# Side-chain replacements in a minibinder against an anti-sigma 70 factor

The target is the anti-RNA polymerase sigma 70 factor of Gammaproteobacteria: MASTSPSATAQWQRIETLVQAWLDERQQLIVLLCTLQGVRGLSSREPQQKQLQQFCELLMDYISAGYFEVYRELVNEARHFHRENPALTHHILRQLDSSTDEALAFNADFENPGTCAELKAQLPQRISLLMQTLEERFALEDQLILSIHQQEPPLRQAMH

The starting design is a 64-residue minibinder: SIMKELVRAVLKHLRKAAEKTGSEELAAIARSLEASLRSDDTSVLVRAAREAFERSYEVLLVEN

Predicted starting complex, target first:
């Protein structure tokens, strides 16, 4: 059918490229967070504090790219290919709010090298909680991706 | 400050989205977030970033 033209395939591929680059960033975020969870934690030296700052920056980059680029393009893809499910999309995106709030709180508490001793003592627990929170966020984001952006070009997805 | 660097990271993606879509609503959100950079108060910066995410969510759902 002419509606499954190269233009539709090109748009799907553009969104696939965007999503893959974003998930690569997620992988980097997970690796850095796991490093921060290590036995040595943040009790060692300046390099550990620098890793924490790098994590906080990457976390905001990841969350921002999600809201302003990835989720938008996914919603637009669903509309373009007539796969809209507004109730599901709304449900998923609203569930991201709590993890966004926790990420902002984490960054506000731990971004400054002058963070007080009590906050530094809480850091291992806060990192564990943040990891758990982000795992839940990633699952929701994956659900959104799977419901809208199949691993195959739209030609198979456009049968309804 | 480092919180300002984080706000700049948010602002980077928001401006890109505003330019790509031509959305005046996103551009207005970006201007509001940019204005927060005049403050050195972390709570002001956190609140501004949170508002940017919340308002962008509303733009996303109030369809095109």
């Amino acid at each position: 059918m002419a509606s499954t033209s190269p233009s539709a395939t090109a748009q799907w591929q553009r969104i696939e490229t965007l999503v893959q680059a974003w998930l690569d960033e997620r992988q980097q975020l997970i690796v850095l967070l796991c490093t921060l969870q290590g036995v040595r934690g943040l009790s060692s030296r300046e390099p550990q504090q620098k890793q924490l700052q790098q994590f906080c920056e990457l976390l905001m980059d990841y969350i921002s790219a999600g809201y302003f680029e990835v989720y938008r393009e996914l919603v637009n893809e669903a509309r373009h290919f007539h796969r809209e499910n507004p109730a599901l999309t709304h449900h998923i995106l609203r569930q991201l709010d709590s993890s966004t709030d926790e990420a902002l709180a984490f960054n506000a508490d731990f971004e400054n090298p002058g963070t007080c001793a009590e906050l530094k003592a809480q850091l291992p627990q806060r990192i564990s909680l943040l990891m758990q929170t982000l795992e839940e966020r990633f699952a929701l984001e994956d659900q959104l991706i799977l419901s809208i952006h199949q691993q195959e070009p739209p030609l198979r997805q456009a049968m309804h | 400050s480092i919180m300002k660097e984080l706000v700049r990271a948010v602002l980077k993606h928001l401006r890109k989205a505003a330019e790509k879509t031509g959305s005046e609503e996103l551009a207005a959100i970006a201007r509001s977030l940019e204005a927060s950079l005049r403050s050195d108060d972390t709570s002001v910066l956190v609140r501004a970033a949170r508002e940017a995410f919340e308002r962008s969510y509303e733009v996303l759902l109030v369809e095109n």

The site is largely helical. Its nonpolar side chains, including Met60, Tyr67, Phe68, Leu93 and Leu104, lie among charged ones such as Asp61, Glu69, Arg72 and Glu73. The binder meets this surface with helices 1 and 3. Each mutant is compared with its parent, the best design up to that point. All structures and binding effects described here, however plausible, are computed rather than measured.

## T21Q and F53I

The complex bearing T21Q and F53I is likely looser than that of the parent. The binder's Phe53 rests against target residues Ile63, Ser64, Tyr67, Phe68, Thr100 and Leu104, whereas the smaller isoleucine reaches only Tyr67 and Phe68. In helix 1, Gln21 gains a hydrogen bond to the target's Arg72, which threonine only grazes. The lost packing may outweigh this gain, although the replacements are not tested separately.

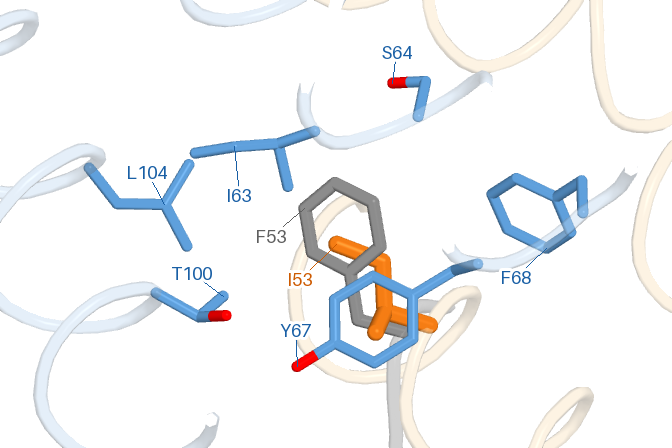
F53I, with the old side chain gray, the new one orange, and target residues Ile63, Ser64, Tyr67, Phe68, Thr100 and Leu104 blue. In every panel, a dashed line is a polar contact in that particular model; the text follows the consensus of the predictions, so the two can differ.

## H13R and A49Y

With H13R and A49Y, the binder is predicted to hold the target far less firmly. The parent's His13 hydrogen-bonds to target Asp61 and Glu69 and lies against Ser64, Ala65 and Phe68, while its Ala49 just brushes target Leu104. The mutant cannot be placed reliably. Either larger side chain could crowd the interface.

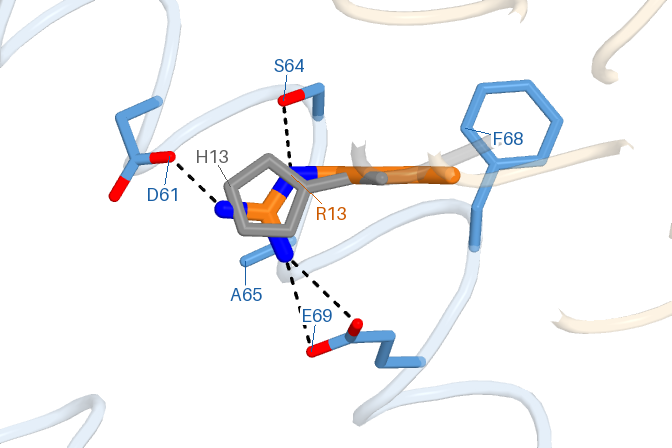
H13R among target residues Asp61, Ser64, Ala65, Phe68 and Glu69.

## K16Y

K16Y is expected to leave affinity essentially intact. Tyrosine keeps the lysine's packing against target Glu69 but gives up the salt bridge, which suggests that this charge pair in itself contributes little.

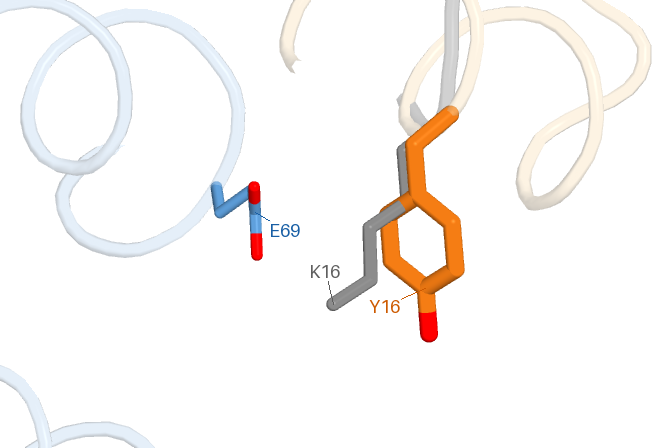
K16Y beside the target's Glu69.

## K20E

K20E makes predicted binding stronger. In helix 1, Lys20 pairs with target Glu73 but also sits near the positive charge of target Arg14. Glutamate forms a salt bridge with target Arg72 instead, and the binder's Tyr57 gains packing against target His90. The new pairing apparently more than pays for placing a negative charge near Glu73. This mutant becomes the parent.

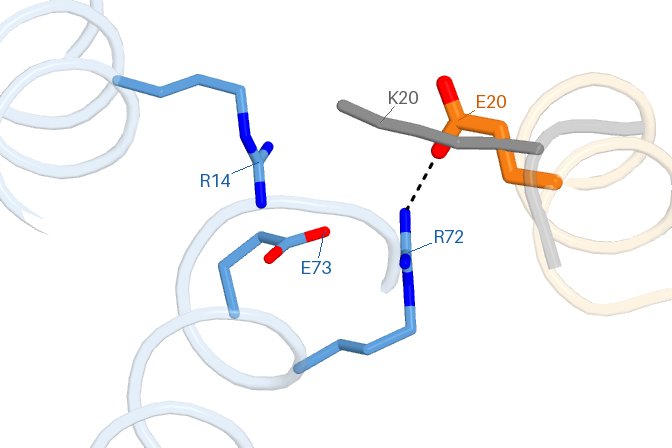
K20E with target residues Arg14, Arg72 and Glu73.

## A17V

The A17V mutant is modelled as associating far less readily than the parent. Ala17, in helix 1, lies against target Phe68. Valine retains that contact and reaches target Arg72, but the binder's Tyr57 loses its hold on target His90. A branched side chain may be too bulky here, shifting the binder enough to disturb distant contacts.

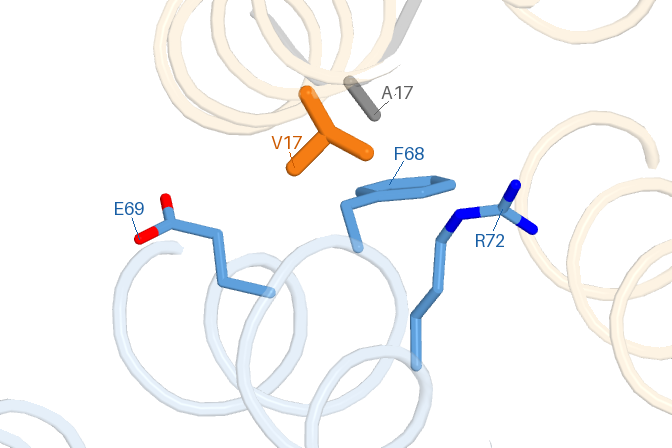
A17V near target residues Phe68, Glu69 and Arg72.

## Y57F

Assessed for binding, the Y57F mutant is predicted to roughly match the parent. Tyr57, in helix 3, hydrogen-bonds to target His90 and packs against His90, Leu93 and Arg94. Phenylalanine keeps only the Leu93 contact, so the hydroxyl and its bond seem dispensable. The parent retains tyrosine.

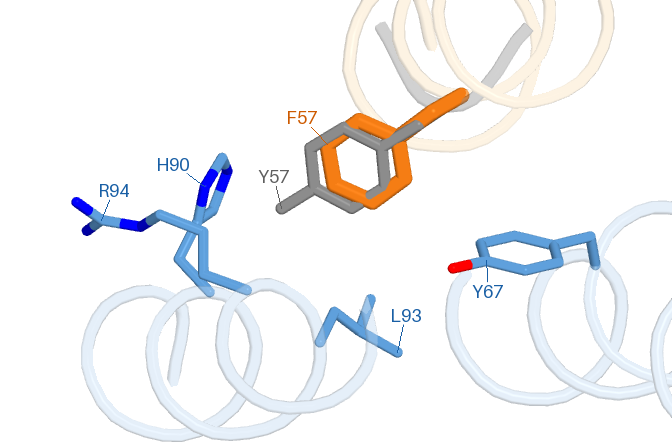
Y57F with target residues Tyr67, His90, Leu93 and Arg94.

## L14E

The complex formed with L14E is likely far looser than the parent's. The binder's Leu14 packs against target Phe68, and with glutamate no dependable bound structure emerges. Burying a carboxylate beside an aromatic ring would strip it of water without supplying a polar partner.

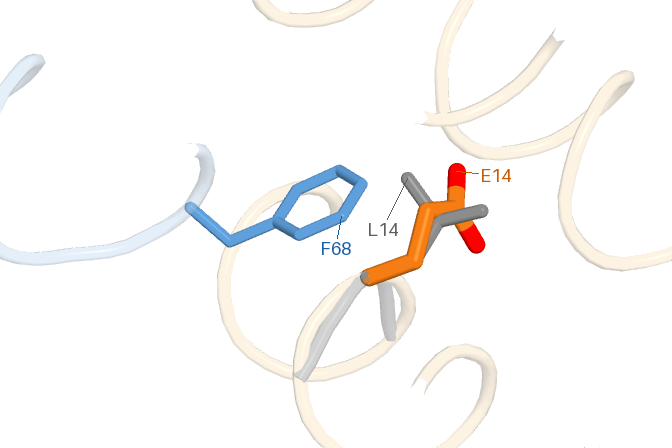
L14E beside the target's Phe68.

## A17I

With A17I, the binder is expected to grip the target much less firmly. Its placement is too uncertain to assign contacts. Like valine, however, isoleucine adds branched bulk where alanine's methyl group meets target Phe68, supporting the inference that space here is limited.

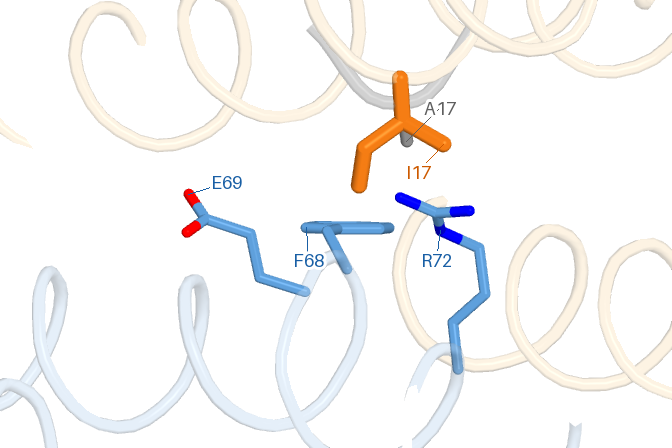
A17I near target residues Phe68, Glu69 and Arg72.

## L14K

L14K is expected to lower affinity sharply. Leucine's contact with target Phe68 again gives way to an unresolved binding mode. Since both charges fare badly, the position probably needs a nonpolar side chain.

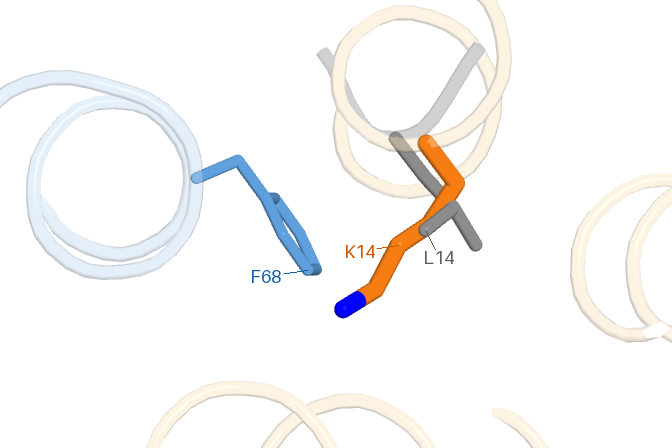
L14K laid onto the earlier design's pose, beside target Phe68.

## F53M and L60D

Together, F53M and L60D make computed binding far weaker. In the parent's helix 3, Phe53 contacts target Ile63, Ser64, Tyr67, Phe68 and Thr100, and Leu60 contacts target Phe68 and Arg72. The mutant has no trustworthy placement. Loss of the ring, a new charge near Phe68, or both could be responsible.

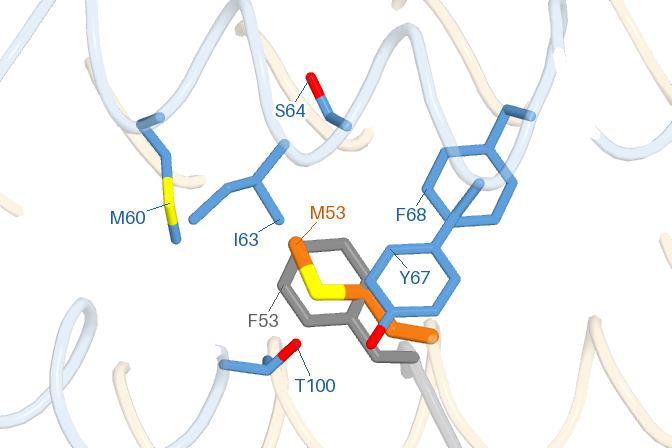
F53M among target residues Met60, Ile63, Ser64, Tyr67, Phe68 and Thr100.

## A49L

The A49L mutant is predicted to associate much less readily than the parent. Leucine packs against target Leu104, which alanine scarcely reaches, and contacts appear near both ends of the binder. Its Tyr57, however, parts from target His90. The extra bulk may displace helix 3, a reading compatible with the earlier mutant containing A49Y.

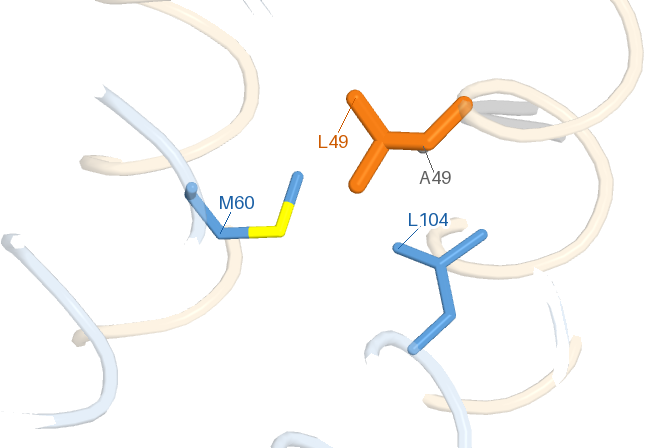
A49L with target residues Met60 and Leu104.

## I2T and L6W

In the computed assessment, the mutant with I2T and L6W binds far less strongly than the parent. Early in helix 1, Leu6 lies against target Glu57, Met60, Asn107 and Glu111, whereas tryptophan keeps only Met60. Thr2 trades isoleucine's packing on target Glu111 for a hydrogen bond and touches target Gln53. The binder's Lys12 also loses its salt bridge to target Asp61. A poorly fitting indole is plausible, but I2T may share the responsibility.

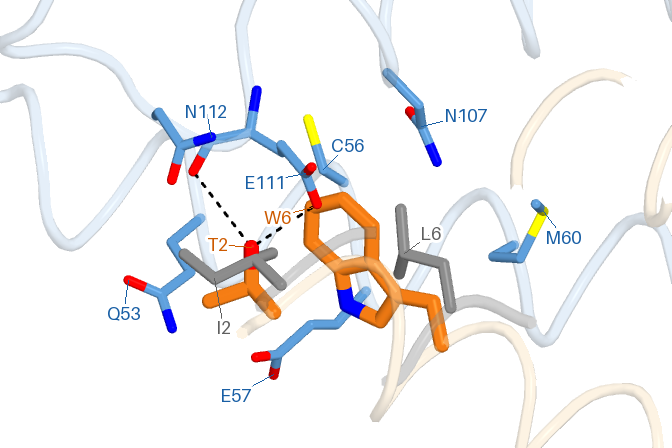
L6W and I2T with target residues including Gln53, Glu57, Met60, Asn107 and Glu111.

## E58A

The complex bearing E58A is likely about as tight as the parent's. The binder's Glu58 makes only glancing contact with target Arg94, and alanine has no persistent partner, so little seems to be at stake.

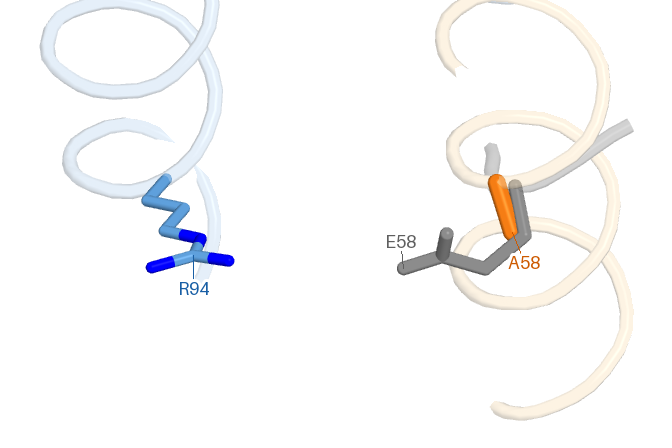
E58A near the target's Arg94.

## F53S

With F53S, the modelled binder holds the target far less firmly and adopts no well-defined position. Small, polar serine presumably cannot fill the space that phenylalanine occupies among target Ile63, Tyr67, Phe68 and Thr100. This single replacement isolates the importance of the binder's Phe53.

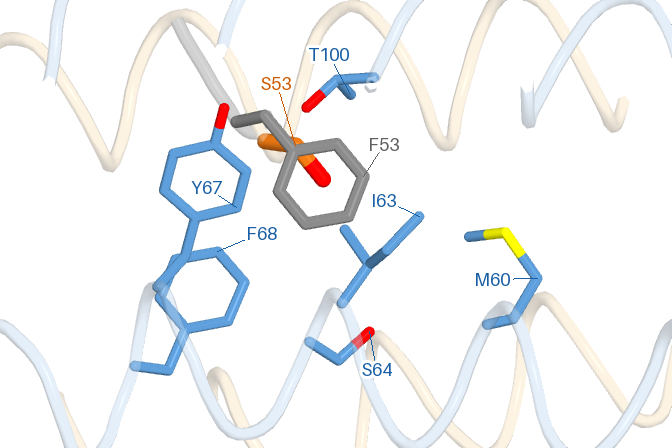
F53S among target residues including Ile63, Tyr67, Phe68 and Thr100.

## V46M and F53Y

V46M with F53Y is expected to lower affinity. The binder's Tyr53 keeps the phenylalanine contacts, adds target Met60 and hydrogen-bonds to target Ser64. Its Met46 packs against target Leu104, which valine hardly meets. Elsewhere, hydrogen bonds to target Glu111 and His90 disappear while other contacts form. These mixed changes do not readily explain the decline or assign it to either replacement.

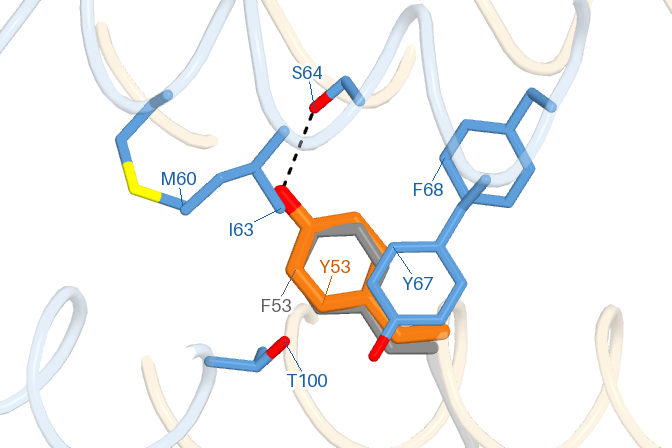
F53Y among target residues including Met60, Ser64, Tyr67 and Phe68.

## F53G and E54K

F53G and E54K make predicted binding much weaker, leaving the bound arrangement uncertain. Glycine removes the binder's aromatic ring and tends to destabilize helices. Lysine cannot keep the salt bridge from binder Glu54 to target Arg94, although it might relieve repulsion from target Asp97. Judging from F53S, losing the ring could be sufficient.

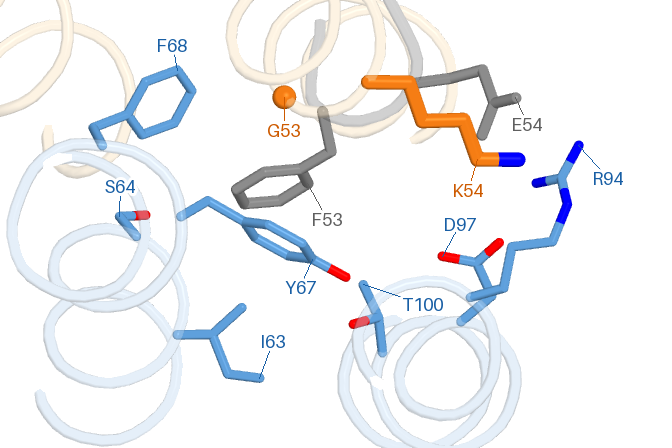
F53G and E54K with target residues including Tyr67, Phe68, Arg94 and Asp97.

## Y57K

The Y57K mutant is predicted to associate more readily than the parent. Lysine gives up tyrosine's contacts with target His90 and Arg94, but lies along target Tyr67 and Leu93 and forms a salt bridge with Asp97. The binder's Leu60 and Leu61 gain packing on target Val75 and His90, respectively, while its Lys12 loses the bridge to target Asp61. Lysine probably suits this spot by offering both a nonpolar stem and a charged tip. Y57K joins K20E in the parent.

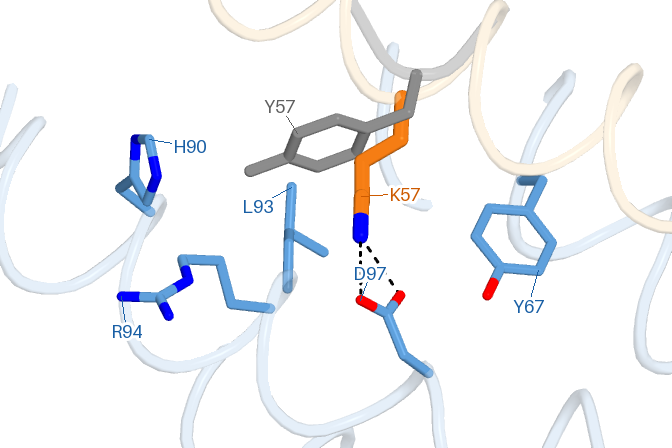
Y57K with target residues Tyr67, His90, Leu93, Arg94 and Asp97.

## K57Y and L61Y

When K57Y and L61Y are assessed together, the mutant is computed to bind more strongly than the parent. The restored Tyr57 gives up target Asp97, recovers His90 and Arg94, and makes a backbone hydrogen bond with target Tyr67. Near the end of helix 3, Leu61 touches target His90 and Leu93. Tyr61 instead spans target Tyr71, Arg72, Val75 and Leu93 and hydrogen-bonds to the target backbone at Tyr67 and Arg72.

This mutant becomes the parent. It differs from the earlier K20E parent only by L61Y, so the gain over that design belongs to Tyr61, probably through its broad ring and hydroxyl. Lys57 combined with Tyr61 is untested.

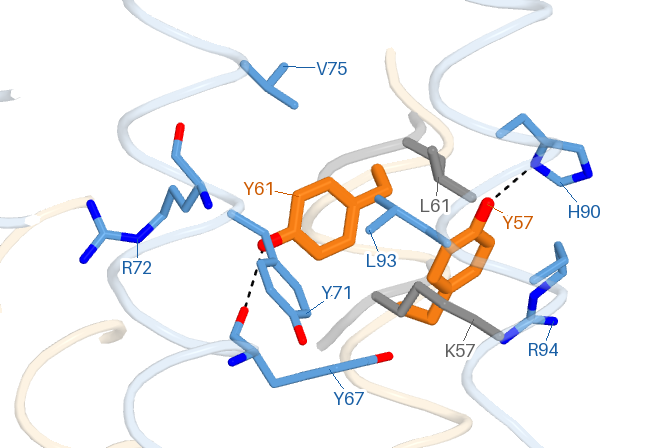
K57Y and L61Y with target residues Tyr67, Tyr71, Arg72, Val75, His90, Leu93 and Arg94.

## E63R

The complex bearing E63R is likely little different in strength from the parent's. Binder position 63 lies in a terminal loop, where neither side chain engages the target consistently. The replacement is not carried forward.

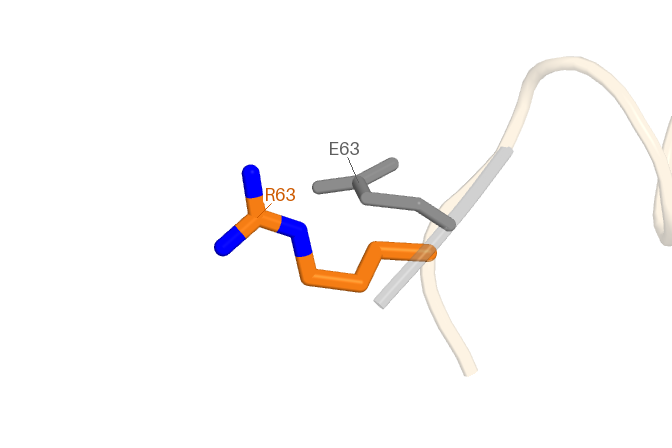
E63R, with no target residue close enough to be drawn.

## The final design

The best design carries K20E and L61Y. Its interface is modelled with confidence, and it is predicted to bind far better than the start.

Its sequence is: SIMKELVRAVLKHLRKAAEETGSEELAAIARSLEASLRSDDTSVLVRAAREAFERSYEVLYVEN

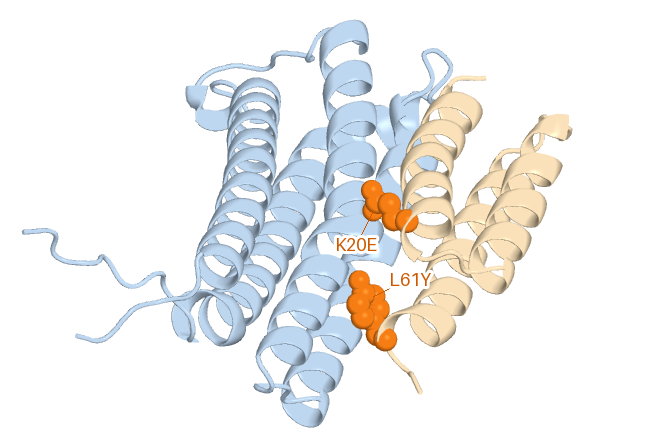
The final complex, with the target pale blue, the binder pale orange, and the K20E and L61Y side chains as orange spheres.

## What the target asks of a binder

The predictions favor a closely fitted nonpolar core around the target's Tyr67 and Phe68, supplied by the binder's Phe53, Leu14 and small Ala17, with another alanine at binder position 49 facing target Leu104. The binder's Leu6, His13 and Leu60 also seem worth keeping, although each is changed only alongside another replacement.

Beyond this core, they favor glutamate at binder position 20 to pair with target Arg72, and tyrosine at 61 to combine packing with bonds to the target backbone. Binder position 57 accepts tyrosine or phenylalanine and, alongside Leu61, does better with lysine. Positions 16, 58 and 63 tolerate the replacements tried. The changes to avoid in the binder are charge at 14, added bulk at 17 or 49, and replacement of Phe53, since every mutant containing one of these is predicted to bind more weakly, even when it gains contacts.